Side-chain swaps in a nanobody against an excisionase-family protein

The target was an excisionase-family DNA binding domain-containing protein from Acidobacteriaceae, or possibly one domain of it: MPSDLYGIEDQNAPGKKPPASAGGFVPERLLDSDEAAKIMNVHPKTLQKLARKGIVRGVHVGKLWRFRASTIEDWIQRQLAS

The starting nanobody, numbered sequentially along its chain, was: QLQLVESGGGLVQPGGSLRLSCEASGFTSSNSISGWYRQAPGKQRELVAYINTGGYSNYADSVKGRFTISRDNAKNTVYLQMNSLRPEDTAIYYCAKLEFLPGDGIESYWGKGTPVTVSS

Modelled complex:
Amino acid sequence: MPSDLYGIEDQNAPGKKPPASAGGFVPERLLDSDEAAKIMNVHPKTLQKLARKGIVRGVHVGKLWRFRASTIEDWIQRQLAS
Amino acid sequence: QLQLVESGGGLVQPGGSLRLSCEASGFTSSNSISGWYRQAPGKQRELVAYINTGGYSNYADSVKGRFTISRDNAKNTVYLQMNSLRPEDTAIYYCAKLEFLPGDGIESYWGKGTPVTVSS
């Protein structure tokens, strides 16, 4: 698989079951830190710090962080439910 | 002290509408995520919708197109407009708030719930 470095196309990562569409999986676009931080309305550096601590899961390839929106949304759901 | 108070629940017929309100008091942070979750008897709690202070919002698949979350910052209130209600929407609806604290602290708060019954 190509590196995550320039891709929003890391299609091997597991995610939520797609809605009622075919028996295949739907590729999920990876977000950079700026895009992902908007889901939480935090500074991108805050999100990166949470990711380095393992509090929010992300993929760190080289110097770049990448996030699935579904992973951040699942994390939010767990925090709000706890 | 920190408090979330839900209101607006009740009994409604299928196809009807309700608007839930969640008034927050004692919160001073300008950065949080507010949401609604629901729990029906014998079922797991599920997040229905959430909205952050920047206006990003999202919904559970089961309510998309029928429910709308919104906020009124002047009143410290978050709303859930529920349209086209179905019997499976019957649950206790809880308001929740996720606060981002200094030192990477993350705290959640939730209210005591408001019951919604969708039944003929």
């Amino acid at each position: 698989m190509p590196s995550d470095l320039y891709g929003i196309e890391d299609q091997n990562a597991p995610g939520k079951k797609p809605p009622a569409s075919a028996g295949g999986f739907v590729p999920e676009r990876l977000l950079d830190s700026d895009e992902a931080a908007k889901i939480m309305n935090v500074h991108p550096k805050t999100l990166q710090k949470l990711a380095r601590k393992g509090i929010v899961r992300g993929v760190h390839v080289g110097k770049l962080w990448r996030f699935r929106a579904s992973t951040i949304e699942d994390w939010i759901q767990r925090q709000l439910a706890s | 002290q920190l408090q979330l108070v839900e209101s607006g629940g009740g009994l409604v017929q299928p196809g009807g509408s309700l608007r839930l309100s969640c008034e927050a008091s004692g919160f001073t942070s300008s950065n949080s995520i507010s949401g609604w979750y629901r729990q029906a008897p014998g079922k797991q709690r599920e997040l229905v919708a959430y909205i952050n202070t920047g206006g990003y919002s999202n919904y559970a698949d089961s309510v998309k197109g029928r429910f709308t979350i919104s906020r009124d910052n002047a009143k410290n209130t978050v709303y859930l407009q529920m349209n086209s209600l179905r019997p499976e929407d019957t649950a206790i609806y809880y308001c929740a708030k996720l606060e981002f604290l200094p030192g990477d602290g993350i705290e959640s708060y939730w209210g005591k719930g408001t019951p919604v019954t969708v039944s003929s």

All structures and binding outcomes described here were predicted by computation, and none came from an experiment.

The first variant carried the binder swaps Asn31→Asp in CDR1 and Phe100→Trp in CDR3. Predicted affinity was essentially unchanged, and the starting design remained the running best. Trp100 kept the contacts with target Met40, Val42 and Trp75, reached Leu50, and hydrogen-bonded to the backbone of Met40 and Asn41. Binder Asp31, however, lost a hydrogen bond to the target's Asn41 backbone, so gains and losses may have cancelled.

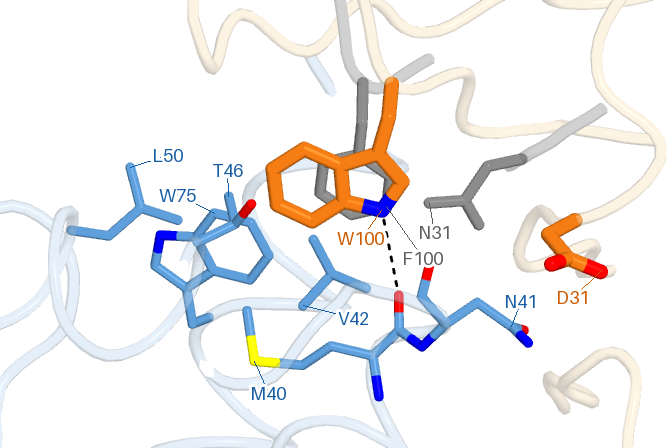
Phe100→Trp and Asn31→Asp, with old side chains in gray, new ones in orange, and target residues including Met40, Asn41 and Trp75 in blue. Here and below, any dashes link polar atoms that lie close in one sampled model; some don't hold up in repeat predictions, and the text doesn't count them.

Asn58→Lys in CDR2 was combined with Leu98→Trp, Asp104→Gln and Ser108→Tyr in CDR3, and predicted affinity decreased. The variant could not be placed reliably on the target. It gave up the binder's acid that paired with target Lys49 and Lys53, and enlarged a leucine lying against target Trp75, Gln79 and Leu80. Lost charge pairing and crowding were both plausible causes.

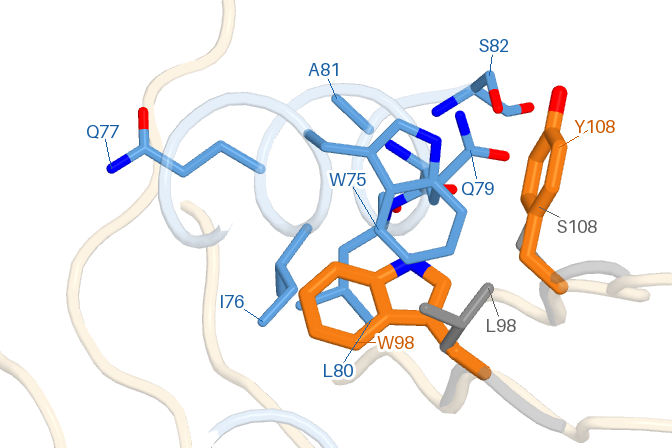
Ser108→Tyr and Leu98→Trp overlaid on the earlier pose, near target Trp75, Gln79 and Leu80.

The CDR2 swaps Thr53→Asn and Ser57→Thr had a neutral predicted effect and were not kept. Binder Thr53 had hydrogen-bonded to target Asn41, which the asparagine only grazed, and position 57 made no lasting contact with either side chain. That hydrogen bond appeared dispensable.

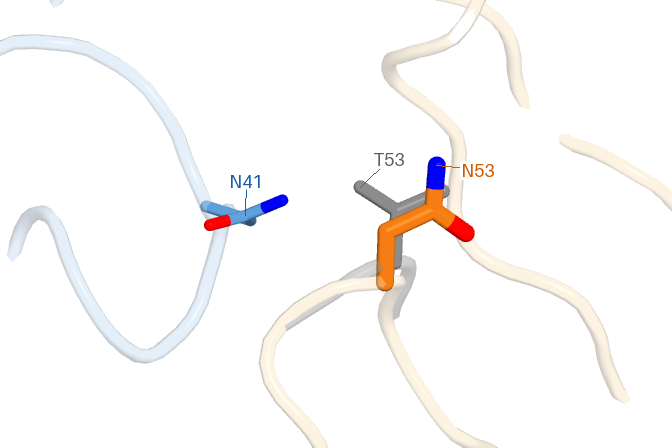
Thr53→Asn beside target Asn41.

Pairing Thr53→Asn with Asn58→Tyr left predicted affinity about level, so the running best stood. The longer tyrosine hydrogen-bonded to target Gln77 instead of Glu73, one helical turn away, apparently exchanging one polar partner for a comparable one.

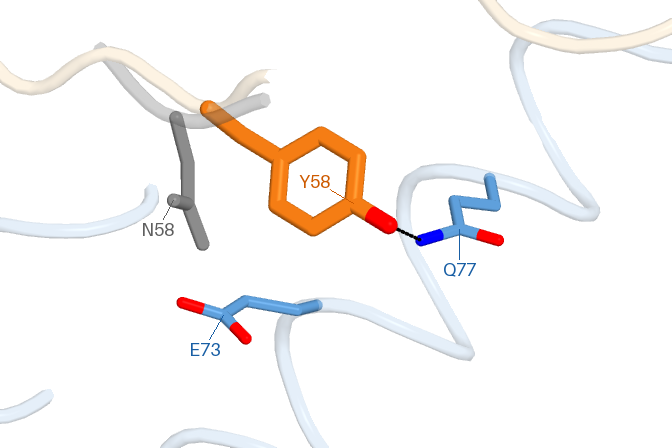
Asn58→Tyr with target Glu73 and Gln77.

With Asn31→Ser and Ser108→Thr, predicted affinity increased, and this variant became the running best. Both positions kept their hydrogen bonds to the target backbone, at Asn41 and Gln79 respectively. Threonine, which adds a methyl group to serine, also rested against target Leu80. Added nonpolar contact with no loss of hydrogen bonding may have helped, although neither swap was tested alone.

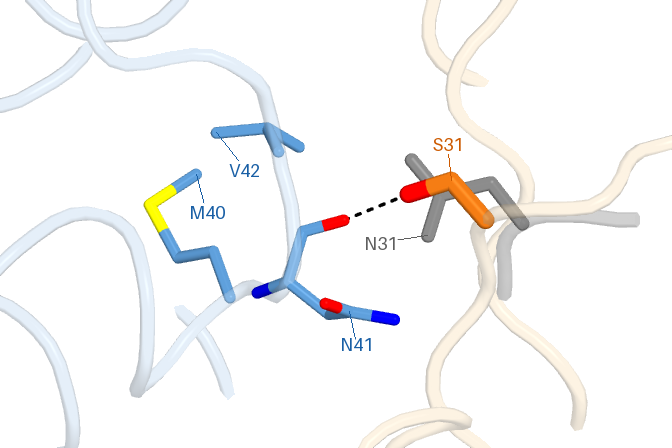
Asn31→Ser near target Met40, Asn41 and Val42.

The next variant added Thr53→Asn, Asn58→Tyr, Gly105→Arg and Ile106→Tyr. The predicted effect was positive, and all four were carried forward. In CDR3, Ile106 had lain against target Leu50 and Trp75, whereas the tyrosine met Ile55 and Trp75, a nonpolar surface suited to an aromatic ring. Binder Arg105 found no stable partner, and Tyr58 engaged target Gln77. Because the CDR2 pair had been neutral earlier, the CDR3 pair was the likelier source of the gain.

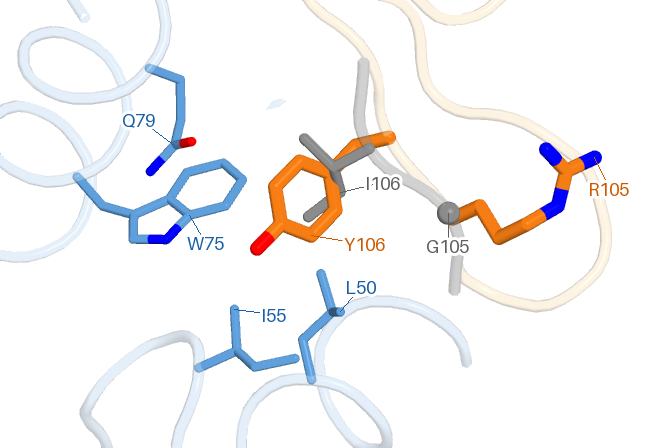
Ile106→Tyr and Gly105→Arg with target Leu50, Ile55 and Trp75.

Ser31→Gln alone decreased predicted affinity. The glutamine lay against target Asn41 and Val42 but lost the serine's hydrogen bond to the Asn41 backbone. A new bond from the backbone of binder Ser32 to target Asn41 evidently did not compensate. Since both serine and asparagine could make the original bond, glutamine was probably too long for it.

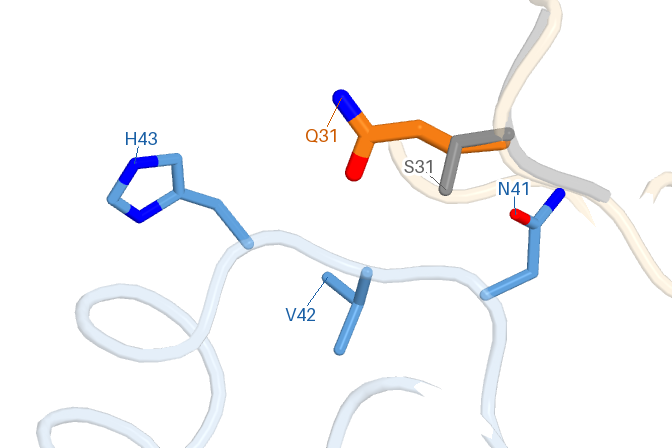
Ser31→Gln near target Asn41, Val42 and His43, with the old binder overlaid on the new pose.

For Ser30→Asp, Tyr58→Asn, Gly103→Asp and Tyr106→Arg together, the predicted effect was negative. Arg106 still touched target Trp75 and hydrogen-bonded to Gln79, but no longer met Ile55. Binder Asn58 returned to target Glu73, while neither new aspartate changed its position's contacts. Elsewhere, binder Leu98 shifted from target Trp75 to Leu80, and framework Trp110 lost its hold on target Leu80 and Ser82. Poorer nonpolar coverage around target Trp75 may have contributed.

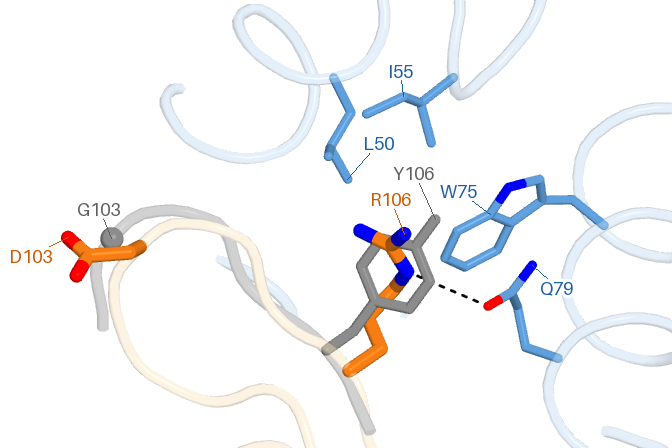
Tyr106→Arg and Gly103→Asp with target Ile55, Trp75 and Gln79.

Ile33→Tyr with Ala96→His produced a large decrease in predicted affinity, and no dependable model of the complex emerged. In the running best, Ile33 of CDR1 sat against target Met40 and Ile76, and Ala96 of CDR3 against target Leu80. Larger, more polar rings probably fitted poorly at one or both of these hydrophobic sites.

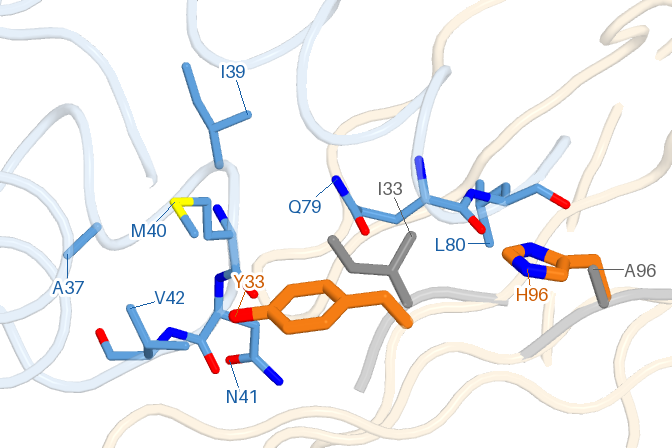
Ile33→Tyr and Ala96→His overlaid on the earlier pose, near target Met40 and Leu80.

A variant bearing Ser31→Asn, Gly54→Asn, Tyr58→Phe and Tyr106→Met had a strongly negative predicted effect. Its binding geometry was uncertain, so contacts could not explain the result. Possible causes included removing the ring against target Ile55 and Trp75, and replacing a CDR2 glycine close to target Asn41, since glycine allows tight turns and close approaches.

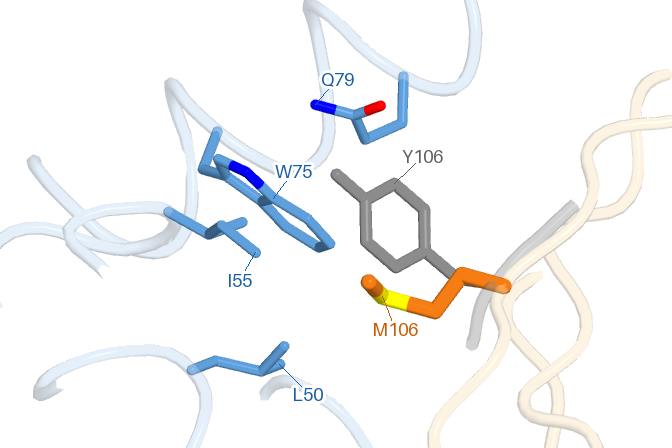
Tyr106→Met overlaid on the earlier pose, beside target Leu50, Ile55 and Trp75.

When Leu98→Trp was paired with Asp104→Tyr, predicted affinity decreased sharply, and the binder had no well-defined placement. Leu98 had fitted against target Trp75 and Gln79, where tryptophan may have been too bulky. Binder Asp104 had touched target Lys49 and formed a salt bridge with Lys53, which an uncharged tyrosine cannot reproduce. Both variants that altered these positions changed them together, so their contributions could not be separated.

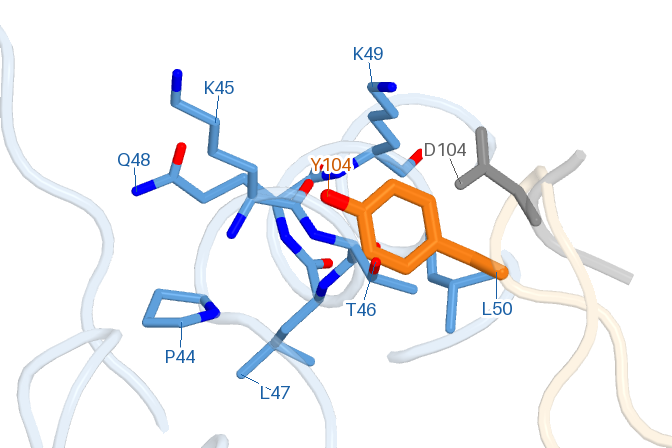
Asp104→Tyr overlaid on the earlier pose, near target Thr46, Lys49 and Leu50.

Tyr58→Phe by itself made no appreciable difference to predicted affinity and was not adopted. Without the hydroxyl, the hydrogen bond to target Gln77 disappeared and the ring settled against target Glu73. The hydroxyl thus seemed optional, and this swap alone was unlikely to explain the earlier large drop in which it took part.

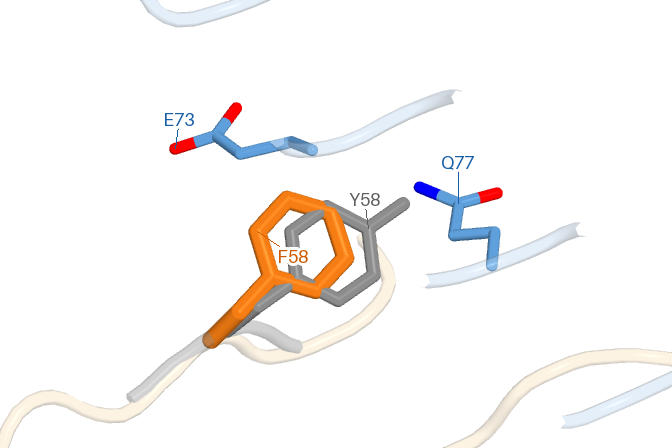
Tyr58→Phe with target Glu73 and Gln77.

Combining Ser30→Arg, Asn52→His, Tyr58→Asn and Arg105→Gly gave a large negative predicted effect. Binder Asn52 had hydrogen-bonded to the backbone of target Lys38 and Ile39, at the end of a helix. Histidine kept only the Ile39 bond of this pair and added one to target Glu73. Binder Tyr56 lost both Ile39 and Glu73 of the target, and positions 30 and 58 lost their hydrogen bonds. New bonds from binder Tyr50 and Asn53 apparently did not offset this, suggesting that the earlier arrangement of CDR2 mattered.

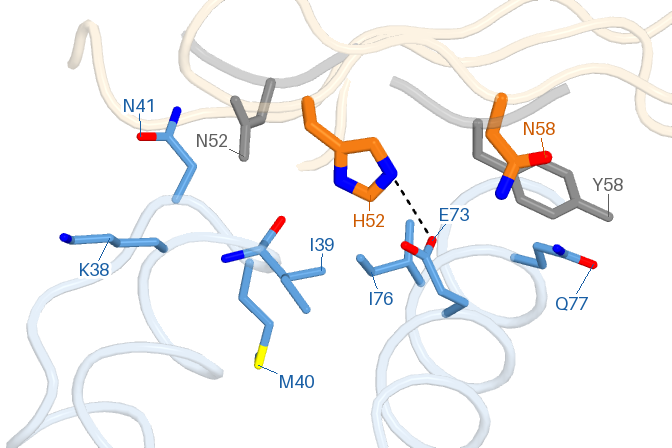
Asn52→His and Tyr58→Asn with target Lys38, Ile39, Glu73 and Gln77.

The single swap Ile33→Arg greatly decreased predicted affinity and left no trustworthy pose. It introduced a long, charged side chain where isoleucine had met target Met40 and Ile76. Consistent with the earlier tyrosine variant, this position appeared to need a compact hydrophobic residue.

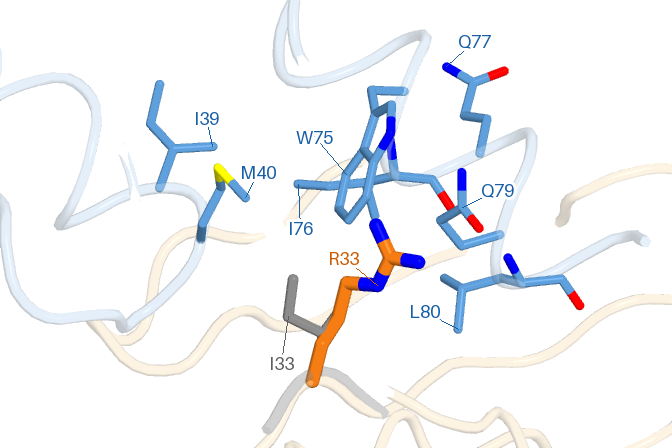
Ile33→Arg overlaid on the earlier pose, near target Met40, Ile76 and Leu80.

Ser34→Thr in CDR1 increased predicted affinity and entered the running best. Neither side chain made sustained contact with the target, and the only addition was between framework Trp110 and target Ala81. The β-branched threonine may have steadied the binder's own strand, but the contacts offered no direct explanation.

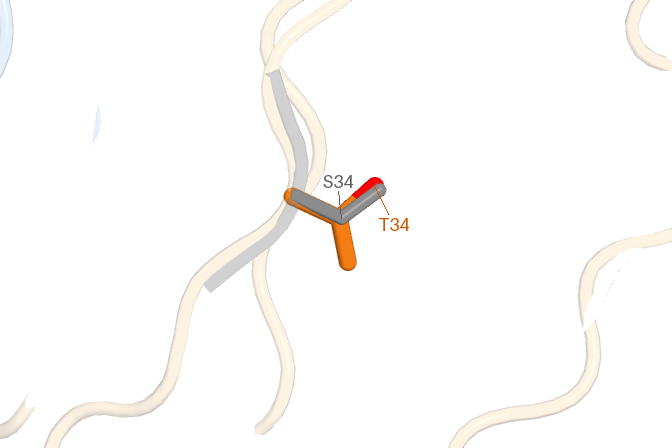
Ser34→Thr, with no target residue near enough to be drawn.

With Ser31→Asn, Tyr58→Asn, Arg105→Gly and Tyr106→Trp, predicted affinity decreased. Tyr106 by then spanned target Leu50, Ile55 and Trp75; tryptophan lost Leu50 while gaining a hydrogen bond to Gln79. Binder Asn31 made only glancing contacts, and Asn58 hydrogen-bonded to target Glu73 where the ring had rested. Framework Tyr37 also disengaged from target Gln77, Leu80 and Ala81, so the cost may have been spread over several sites.

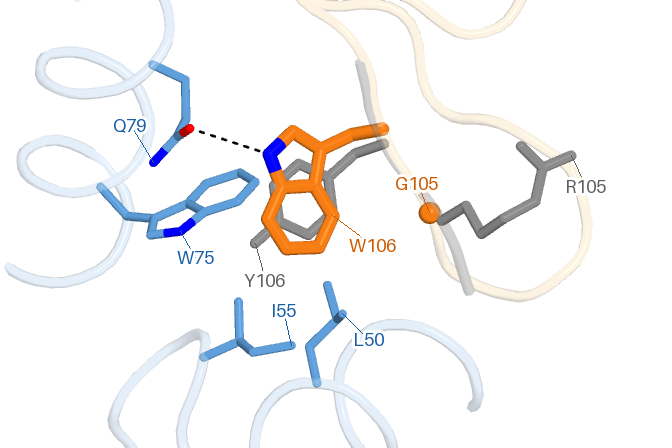
Tyr106→Trp and Arg105→Gly with target Leu50, Ile55, Trp75 and Gln79.

The CDR2 swaps Tyr50→Phe and Ser57→Thr had a positive predicted effect, and both were retained. Phe50 kept the contacts with target Ile76 and Leu80 and also reached Glu73, while binder Tyr58 regained its hydrogen bond to target Gln77. Binder Trp110 lost some nonpolar contact, and Thr57 had no consistent partner. Removing the hydroxyl may have suited the ring to this largely hydrophobic helix face.

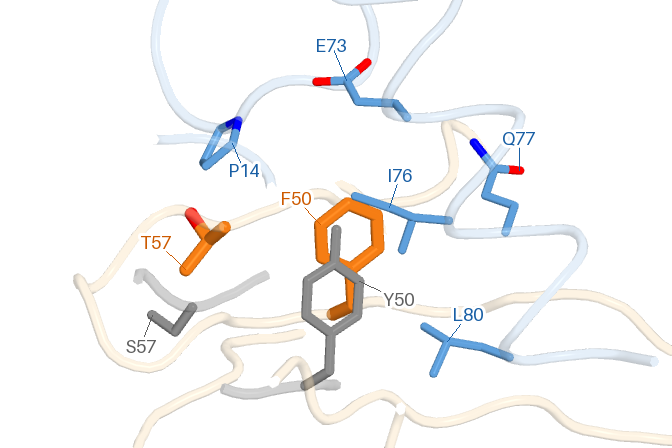
Tyr50→Phe and Ser57→Thr with target Glu73, Ile76 and Leu80.

The reversal Thr57→Ser left predicted affinity much the same, so the running best kept threonine. Neither residue engaged the target steadily, although framework Arg45 gained a hydrogen bond to the backbone of target Ser82. This result pointed to Tyr50→Phe as the source of the preceding gain.

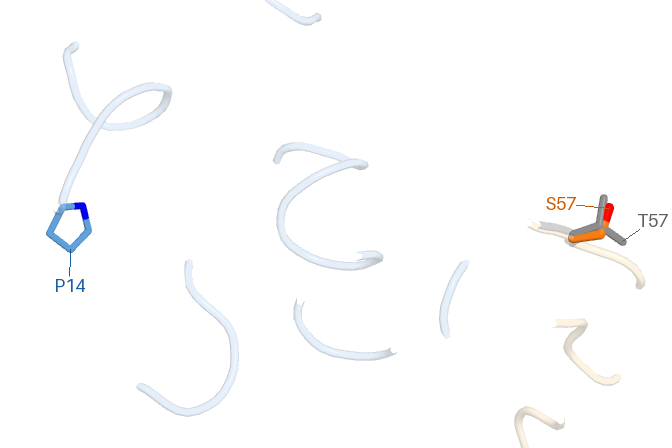
Thr57→Ser with target Pro14.

The best design overall carried Asn31→Ser, Ser34→Thr, Tyr50→Phe, Thr53→Asn, Ser57→Thr, Asn58→Tyr, Gly105→Arg, Ile106→Tyr and Ser108→Thr. Its predicted affinity was far above that of the start, and its interface was modelled with confidence. Its sequence was: QLQLVESGGGLVQPGGSLRLSCEASGFTSSSSITGWYRQAPGKQRELVAFINNGGYTYYADSVKGRFTISRDNAKNTVYLQMNSLRPEDTAIYYCAKLEFLPGDRYETYWGKGTPVTVSS

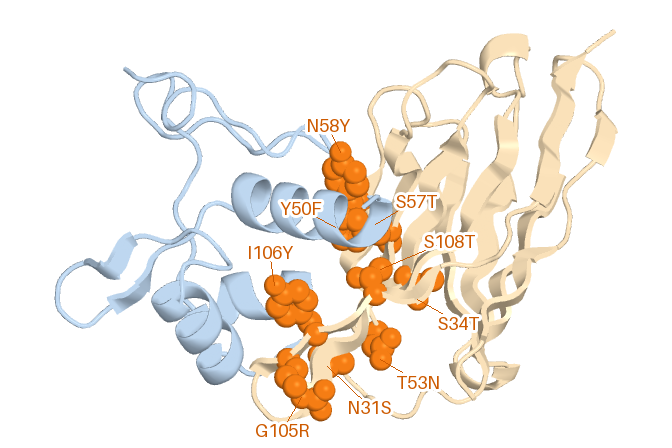
The final complex, with the target in pale blue, the binder in pale orange, and side chains that differ from the start as orange spheres.

Overall, the predictions favored a binder that covered the target's hydrophobic surface with closely fitting side chains. The clearest preferences were compact, nonpolar Ile33 against target Met40 and Ile76, and Phe50 against target Ile76 and Leu80. Binder Ala96, Leu98, Phe100 and Tyr106 extended this cover across target Leu80, Trp75, Val42, Leu50 and Ile55, with framework Tyr37, Leu47 and Trp110 along the target's C-terminal end. Position 58 accepted either tyrosine or phenylalanine, and threonine was favored at 34 without direct contact.

Around that core, the predictions favored short polar side chains that reached the target backbone: Ser31 to Asn41, Asn52 to Lys38 and Ile39, and Thr108 to Gln79. The best design also kept Tyr56 bonded to target Glu73 and acidic Asp104 paired with target Lys49. Single swaps argued against arginine at binder position 33 and glutamine at 31. Less certainly, because those swaps came in groups, the predictions disfavored bulkier residues at 33, 52, 54, 96 and 98, loss of the acid at 104, and replacement of the tyrosine at 106.